Engineer: The target is a kinase-like domain-containing protein from Rhizophagus clarus, possibly just one domain of it.

Target sequence: MNSLAICYYWGKGTVKNLGKAFQWYQKAAENNYVDAMFILGVCYYLGNGTEKNLEKAVYWYQRAAEKNHINAMSILANCYENGEGIEKNLEKAFHWYQRAAEKDNKKAMNGLTKCYYNGEETEKDLEKAFYWHQKAAENGSVSSMQSLASLYHNGEGIEKDLEKAFNWYQKAAE

Starting minibinder: REPSPEREADVLEQLADEGGPGADELFEEAIYELIERARREGDRRTERRALRLLREMRRARARR

Folding the sequences together gives this model.
């Protein structure tokens, strides 16, 4: 099913071909193929092969996340955080960010950092915010490298250390 | 209500992180559409993100 959908999607490169690819991904998702659920959610989110529909995007992200699709967890958390296609719910956003971050999803680590830094739906905890900033930076997040450098520069949540701040700024620039 | 170009870039970046040859080919048209939208809205940061994503996808495809 995924191979045929890819053929339709890229074979001709037209709106008609995108619609057929969407239909095949829809069939695959309805047959419980987890990767197809995630892709179908992205199709609804972007309007790729179908009209944009955020509520349907979230539905398929939820189906995929419940089957342990890591990137779907992160996107679903973001949808709850911002009220995109679903009622805003910071408690559920924190839950899904936590699950995705525990599986090394960089964007979810950044989501957890914000939650701990702001004290939203968890106690404000600058040490945990620093921990998740550091994990994201170690996994290649340039924005987290910059944020971590700023924390060392200002001594926020960690002892001020200008040498470490410089090293992280330098690494972010690479 | 409608996702910003920044949110769409986030989704496309996570789709690309999923990996696999089919995923790269699946979203190329969406990247072109995002580039056009970012230019139309004056969102230079998102335009650069989308262009970088396109280059990375092309490099990954060439290596296969």

Analyst: Every structure and outcome here is a computed prediction, and none is a laboratory measurement.

Engineer: The first mutant pairs Arg7Gln with Glu18Ile in the binder's first helix. Arg7 hydrogen-bonds to target Asn82 and forms a salt bridge with Glu84. Glu18 lies against target Phe38, near Asp35, and hydrogen-bonds to His69 and Asn71. Upgrade or downgrade?

Analyst: A predicted downgrade. Gln7 makes only a hydrogen bond to Glu84, while Ile18 meets Phe38 and Ile39 but gives up both hydrogen bonds. Either swap could be responsible.

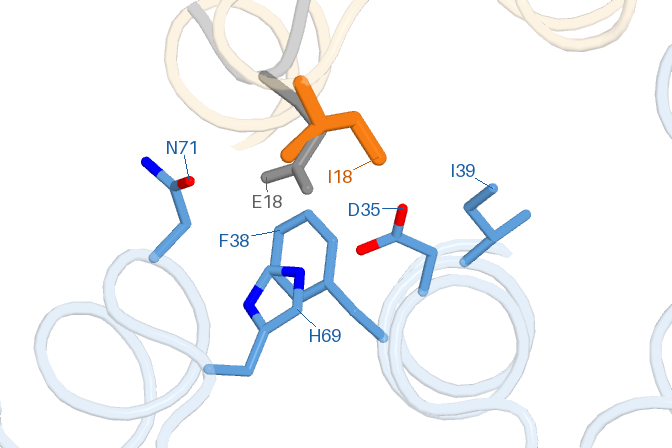
Glu18Ile near target Asp35, Phe38, Ile39, His69 and Asn71, with the old side chain gray, the new one orange and target residues blue. The close-ups each come from a single predicted structure, whose polar contacts are dashed; the discussion ignores those that don't recur across predictions.

Engineer: Gly22, in the second helix, grazes target Ile6 and Trp10. Suppose Gly22Glu were present. Would binding be poorer?

Analyst: No, it is predicted to be about as good. Glu22 rests on Ile6, while binder Glu18 loses its packing against target His69. The starting design remains the running best.

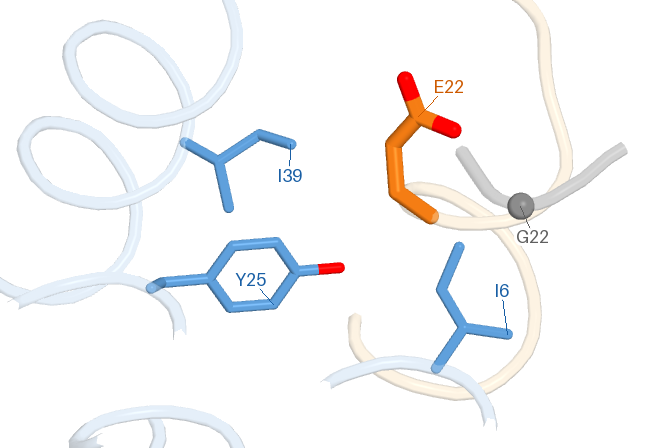
Gly22Glu with target Ile6, Tyr25 and Ile39.

Engineer: Asp17 only brushes target Asn71. Is Asp17Glu beneficial?

Analyst: No, it is inconsequential in the prediction. The longer acid merely skims target Asn71 and Lys106, apparently finding no firm partner.

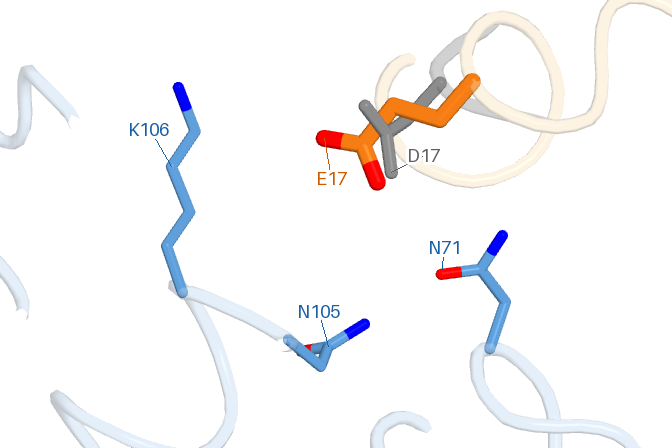
Asp17Glu with target Asn71, Asn105 and Lys106.

Engineer: Arg1, at the binder's tip, hardly meets target Leu54. What consequence does Arg1Leu have?

Analyst: Predicted binding is essentially unchanged. Leucine makes the same glancing contact, probably too exposed for its greasiness to help.

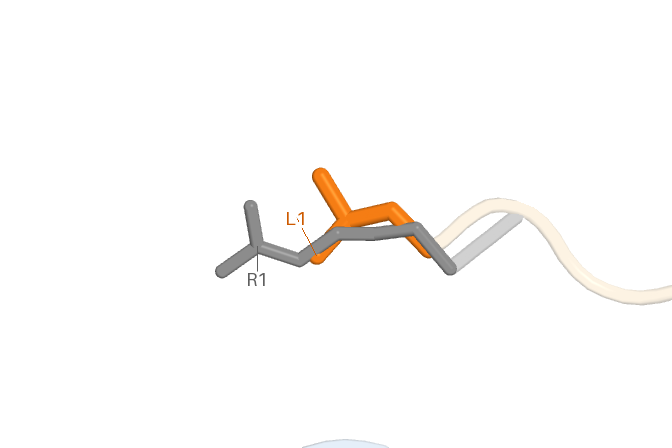
Arg1Leu, with no target residue close enough to draw.

Engineer: Now take Gly19Leu with Gly22Glu. Gly19, in the first helix, has no lasting target contact, and Gly22 grazes target Ile6 and Trp10. Upgrade or downgrade?

Analyst: A predicted upgrade, and both swaps enter the running best. Leu19 settles on target Ile39, while Glu22 holds no stable contact. Since Gly22Glu alone changes little, leucine probably supplies the gain by covering a hydrophobic surface that glycine cannot reach.

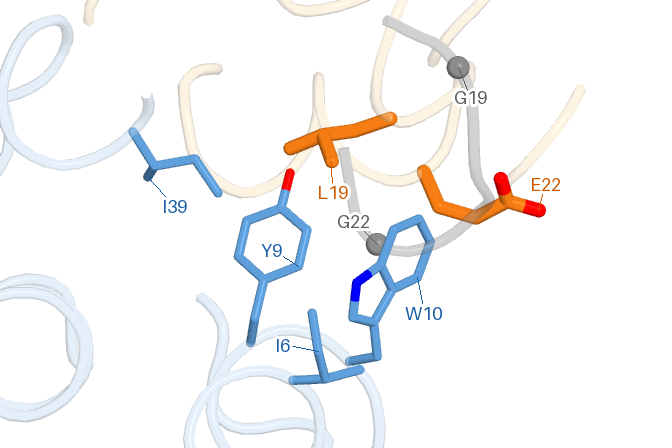
Gly19Leu and Gly22Glu with target Ile6, Tyr9, Trp10 and Ile39.

Engineer: In this new running best, Glu25 of the second helix leans on target Val15. Would Glu25Arg make a poorer binder?

Analyst: Yes, a poorer one is predicted. Arg25 lies on target Gly13 instead, and the distant salt bridge from binder Glu2 to target Lys52 disappears. The charge reversal may be unwelcome beside target Lys12 and Lys16.

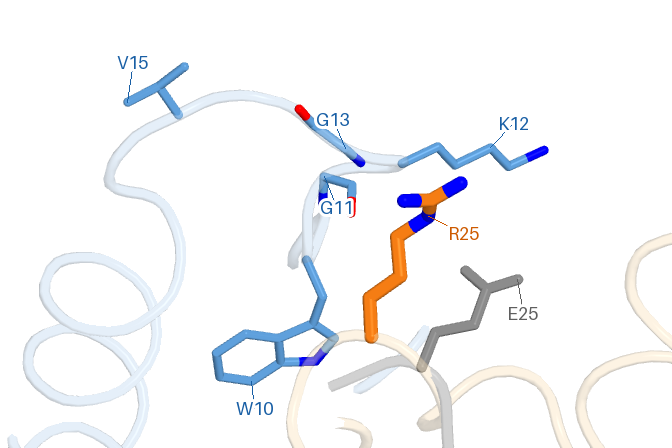
Glu25Arg with target Trp10, Gly11, Lys12, Gly13 and Val15.

Engineer: Consider Glu25Asp with Arg49Lys. Glu25 touches target Val15, and Arg49, in the third helix, sits near the like-charged target Lys107. Is the pair beneficial?

Analyst: No, it is predicted to be severely detrimental. Asp25 shifts to target Gly11, Lys49 remains near Lys107, and binder Arg37 comes close to target Lys52, another like charge. Keeping both charges is evidently not enough, though the swaps' effects cannot be separated.

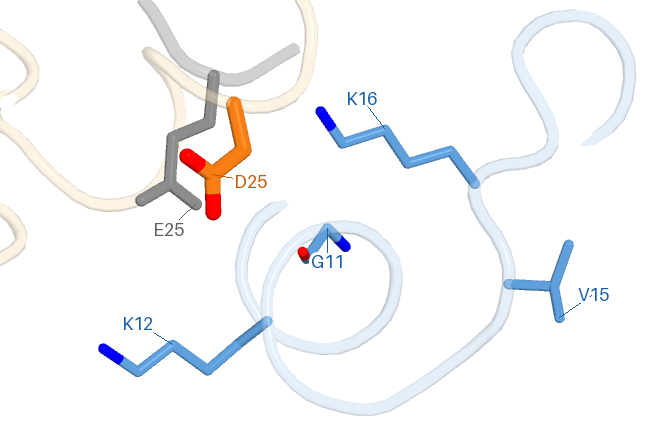
Glu25Asp with target Gly11, Lys12, Val15 and Lys16.

Engineer: Arg7 now hydrogen-bonds to target Tyr45 and Asn78 and pairs with Glu84. Ala30, in the second helix, contacts target Leu46. What does Arg7Lys with Ala30Gly do?

Analyst: Predicted binding becomes much weaker. Lys7 keeps the salt bridge but neither hydrogen bond, and both Gly30 and binder Phe27 lose Leu46. Lysine lacks arginine's broad bonding group, and glycine can loosen a helix, so both may contribute.

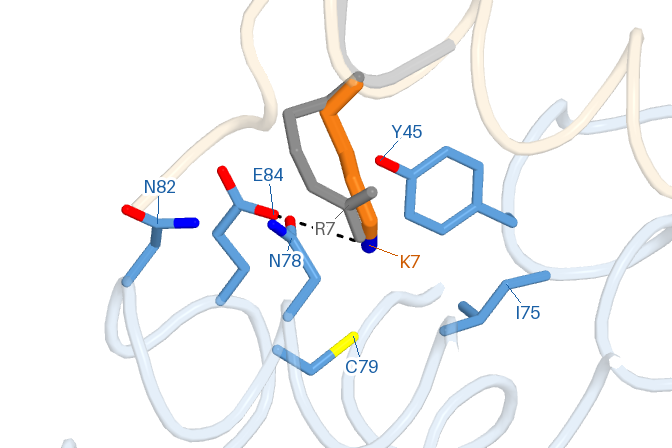
Arg7Lys with target Tyr45, Ile75, Asn78, Cys79, Asn82 and Glu84.

Engineer: Is Arg7Ile alone, at that same site among target Tyr45, Asn78 and Glu84, an upgrade or a downgrade?

Analyst: A large predicted downgrade. Ile7 rests against target Asn82 and Glu84 without polar bonds. Binder Glu8 also loses its bridge to target Lys52, and binder Leu12 leaves target Leu46. Arginine's polar network seems to hold this end of the helix in place.

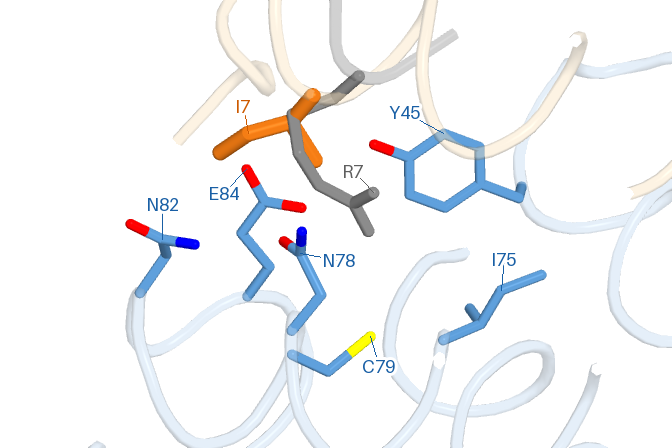
Arg7Ile with target Tyr45, Ile75, Asn78, Cys79, Asn82 and Glu84.

Engineer: Leu19 covers target Ile39. Would Leu19Val give a poorer binder?

Analyst: Yes, the prediction is poorer. Valine scarcely reaches Ile39, which suggests that this position needs length as well as hydrophobicity.

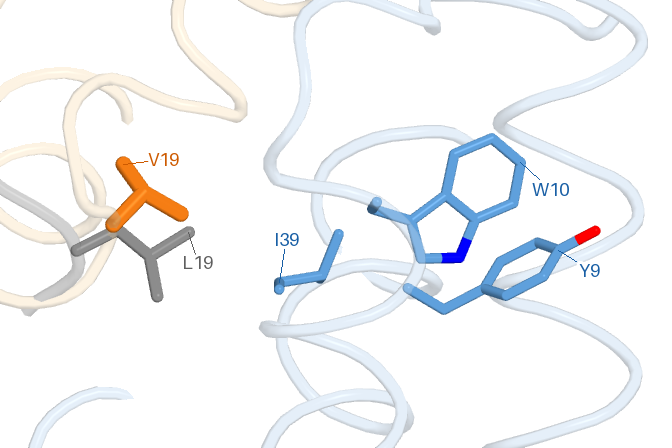
Leu19Val with target Tyr9, Trp10 and Ile39.

Engineer: Pro3, in the opening loop, nestles against target Tyr45, Leu54 and Glu84, and Glu25 touches target Val15. Can Pro3Tyr with Glu25Ile be regarded as beneficial?

Analyst: No, the predicted harm is large. Tyr3 lies against target Tyr45 and Lys52, and Ile25 moves to target Tyr9 and Trp10. Binder Glu2 and Glu8 both lose their salt bridges to Lys52. The bulky ring may disrupt that cluster, but neither swap is isolated.

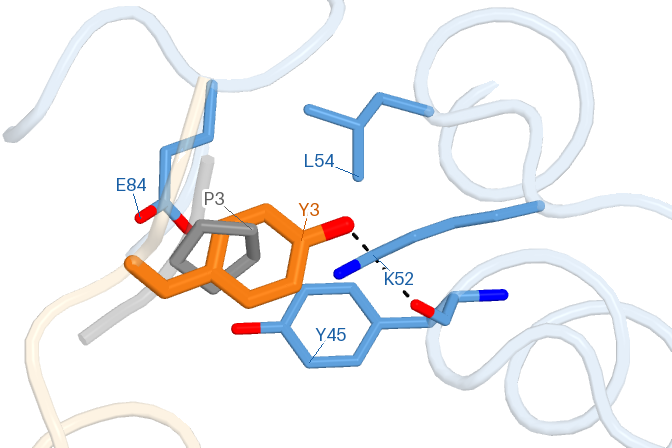
Pro3Tyr with target Tyr45, Lys52, Leu54 and Glu84.

Engineer: Glu22 has no regular partner, and Glu25 has target Val15. What follows from Glu22Trp with Glu25Met?

Analyst: Binding is expected to weaken. Trp22 finds no partner either, and Met25 only grazes target Lys16 and Leu18. The pair seems to add hydrophobic surface without burying it.

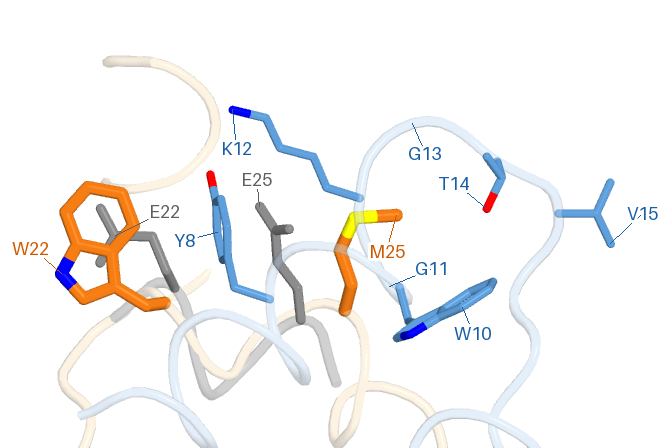
Glu22Trp and Glu25Met with target Tyr8, Trp10 and the stretch from Gly11 to Val15.

Engineer: Back at Arg7, with its bonds to target Tyr45, Asn78 and Glu84, is Arg7Pro an upgrade or a downgrade?

Analyst: A steep downgrade in the prediction. Proline makes only faint contact with those three, and binder Pro3 slips off target Leu54 and Glu84. New contacts elsewhere do not compensate. Proline removes the polar network and may also distort the helix.

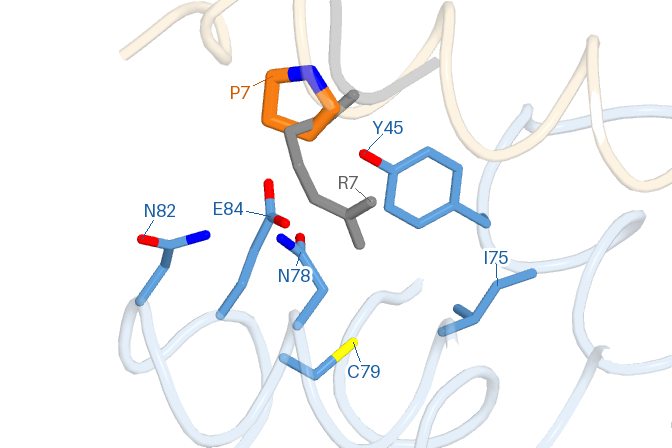
Arg7Pro with target Tyr45, Ile75, Asn78, Cys79, Asn82 and Glu84.

Engineer: Glu18 lies on target Phe38 and bonds to His69 and Asn71, close to the acidic Asp35. Suppose Glu18Asn were present. Would binding be poorer?

Analyst: Yes, it is predicted to be poorer. Asn18 sheds the charge, touches Phe38, His69 and Asn71, and retains the His69 bond. Binder Gln14 gains a hydrogen bond to Asn71, and binder Leu15 reaches Phe38. These contacts do not explain the decline.

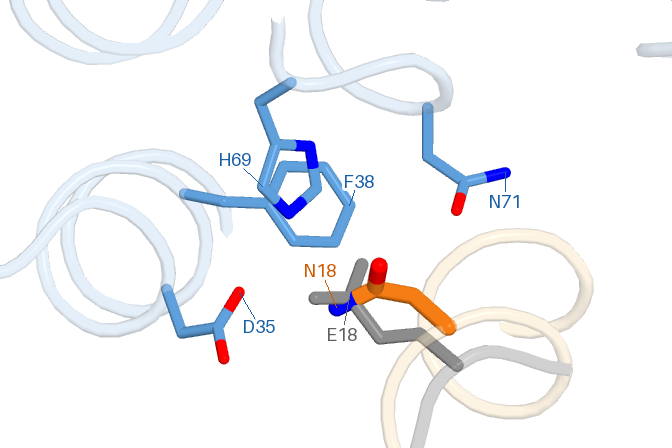
Glu18Asn with target Asp35, Phe38, His69 and Asn71.

Engineer: Is Leu19Asp beneficial, replacing the leucine on target Ile39?

Analyst: No, it is predicted to be detrimental. Asp19 keeps no consistent target contact, and binder Arg7 trades its hydrogen bond to target Asn78 for one to Asn82. A short, charged side chain is probably a poor cover for Ile39.

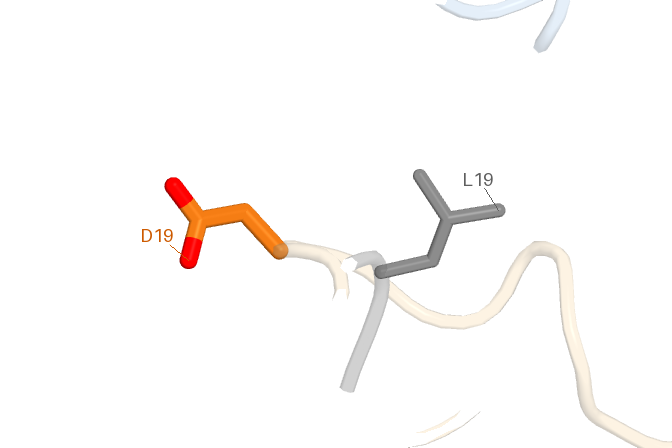
Leu19Asp, with the old binder laid onto the new pose and no target residue close enough to draw.

Engineer: Glu2 forms a salt bridge with target Lys52. What consequence does Glu2Tyr have?

Analyst: Essentially none for predicted binding. Tyr2 lies along Lys52, so ring packing may stand in for the charge pair.

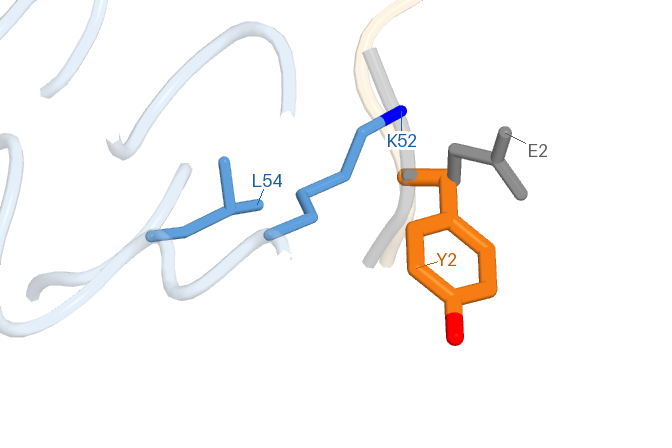
Glu2Tyr with target Lys52 and Leu54.

Engineer: Neither Ala23 in the second helix nor Arg45 in the third has a sustained target contact. Is Ala23Met with Arg45Val an upgrade or a downgrade?

Analyst: Neither; the prediction is a sideways move. Both new side chains also stay clear of the target, which probably explains the tolerance.

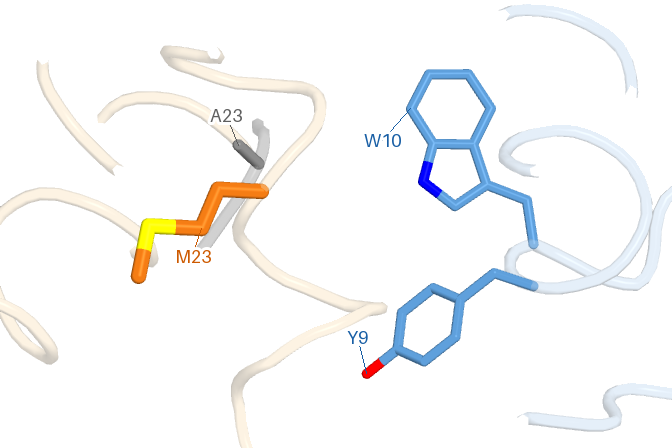
Ala23Met with target Tyr9 and Trp10.

Engineer: Leu12, in the first helix, rests on target Leu46, while Arg45 is off the interface. Would Leu12Tyr with Arg45Leu make a poorer binder?

Analyst: Yes, a far poorer one is predicted, and the binder cannot be placed reliably enough to read its contacts. Tyrosine crowding Leu46 is the likelier cause, since position 45 tolerates valine in the previous mutant, but that remains an inference.

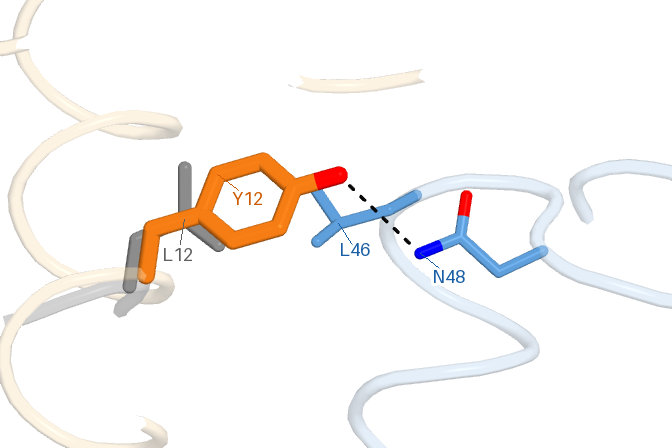
Leu12Tyr with target Leu46 and Asn48.

Engineer: Glu18 still sits on target Phe38 beside Asp35, bonding to His69 and Asn71. Can Glu18Ala be regarded as beneficial?

Analyst: Yes, it is predicted to be beneficial and becomes the running best. Ala18 fits against Phe38 and Asn71. Binder Leu15 reaches Phe38, and binder Gln14 and Asp17 gain hydrogen bonds to Asn71. Relief from Asp35 cannot be the whole reason, because asparagine also removes the charge and shares most of these gains. Alanine's small size and preference for helices may let this segment seat better.

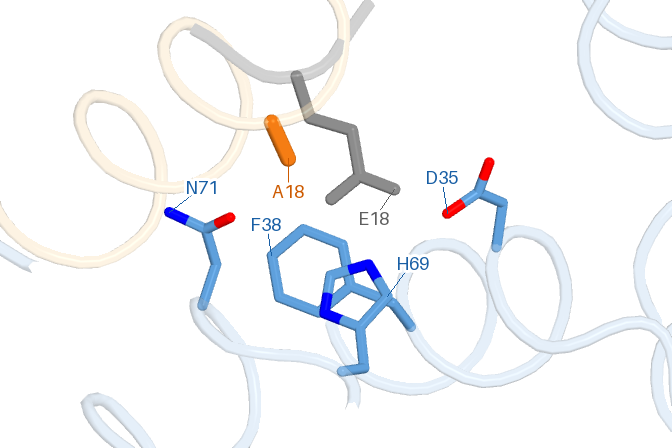
Glu18Ala with target Asp35, Phe38, His69 and Asn71.

Engineer: Which design is best overall?

Analyst: The one carrying Glu18Ala, Gly19Leu and Gly22Glu. Its predicted binding is far better than the starting design's, and its interface is modelled with confidence.

Final sequence: REPSPEREADVLEQLADALGPEADELFEEAIYELIERARREGDRRTERRALRLLREMRRARARR

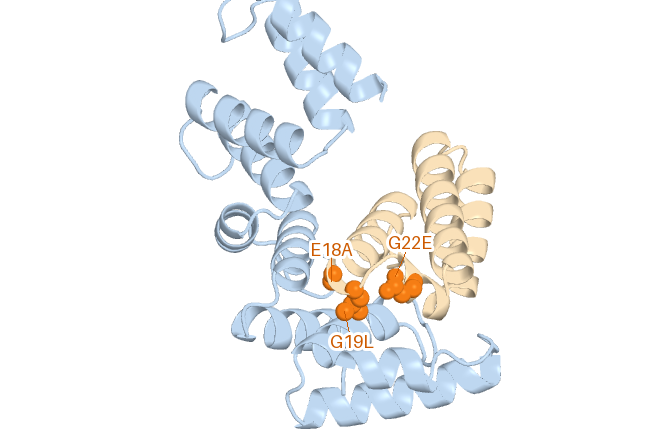
The whole final complex, with the target pale blue, the binder pale orange and side chains that differ from the start as orange spheres.

Engineer: What does this target want from a binder?

Analyst: The predictions favor a first helix that combines hydrophobic packing with polar anchors. Binder Val11, Leu12 and Leu15, joined by Phe27 from the second helix, cover target Phe38, Val42, Tyr45, Leu46 and Ile75. Position 19 favors a hydrophobic side chain as long as leucine to reach target Ile39, and position 18 does best with a small alanine against Phe38.

Among the polar contacts, position 7 favors arginine beside target Asn78 and Glu84. Binder Gln14 bonds to target Asn71, Ser74 and Asn105, while the binder's acids pair with target lysines: Glu2 and Glu8 with Lys52, and Asp10 and Glu13 with Lys107. Most of those contacts are not tested individually.

The predictions argue against replacing Arg7 or Glu25, shortening or charging position 19, and putting asparagine at 18. Tyrosine at 3 or 12 and glycine at 30 also look risky, though each appears only alongside another swap. Positions 1, 2, 17, 22, 23 and 45 each accept a swap with little predicted change.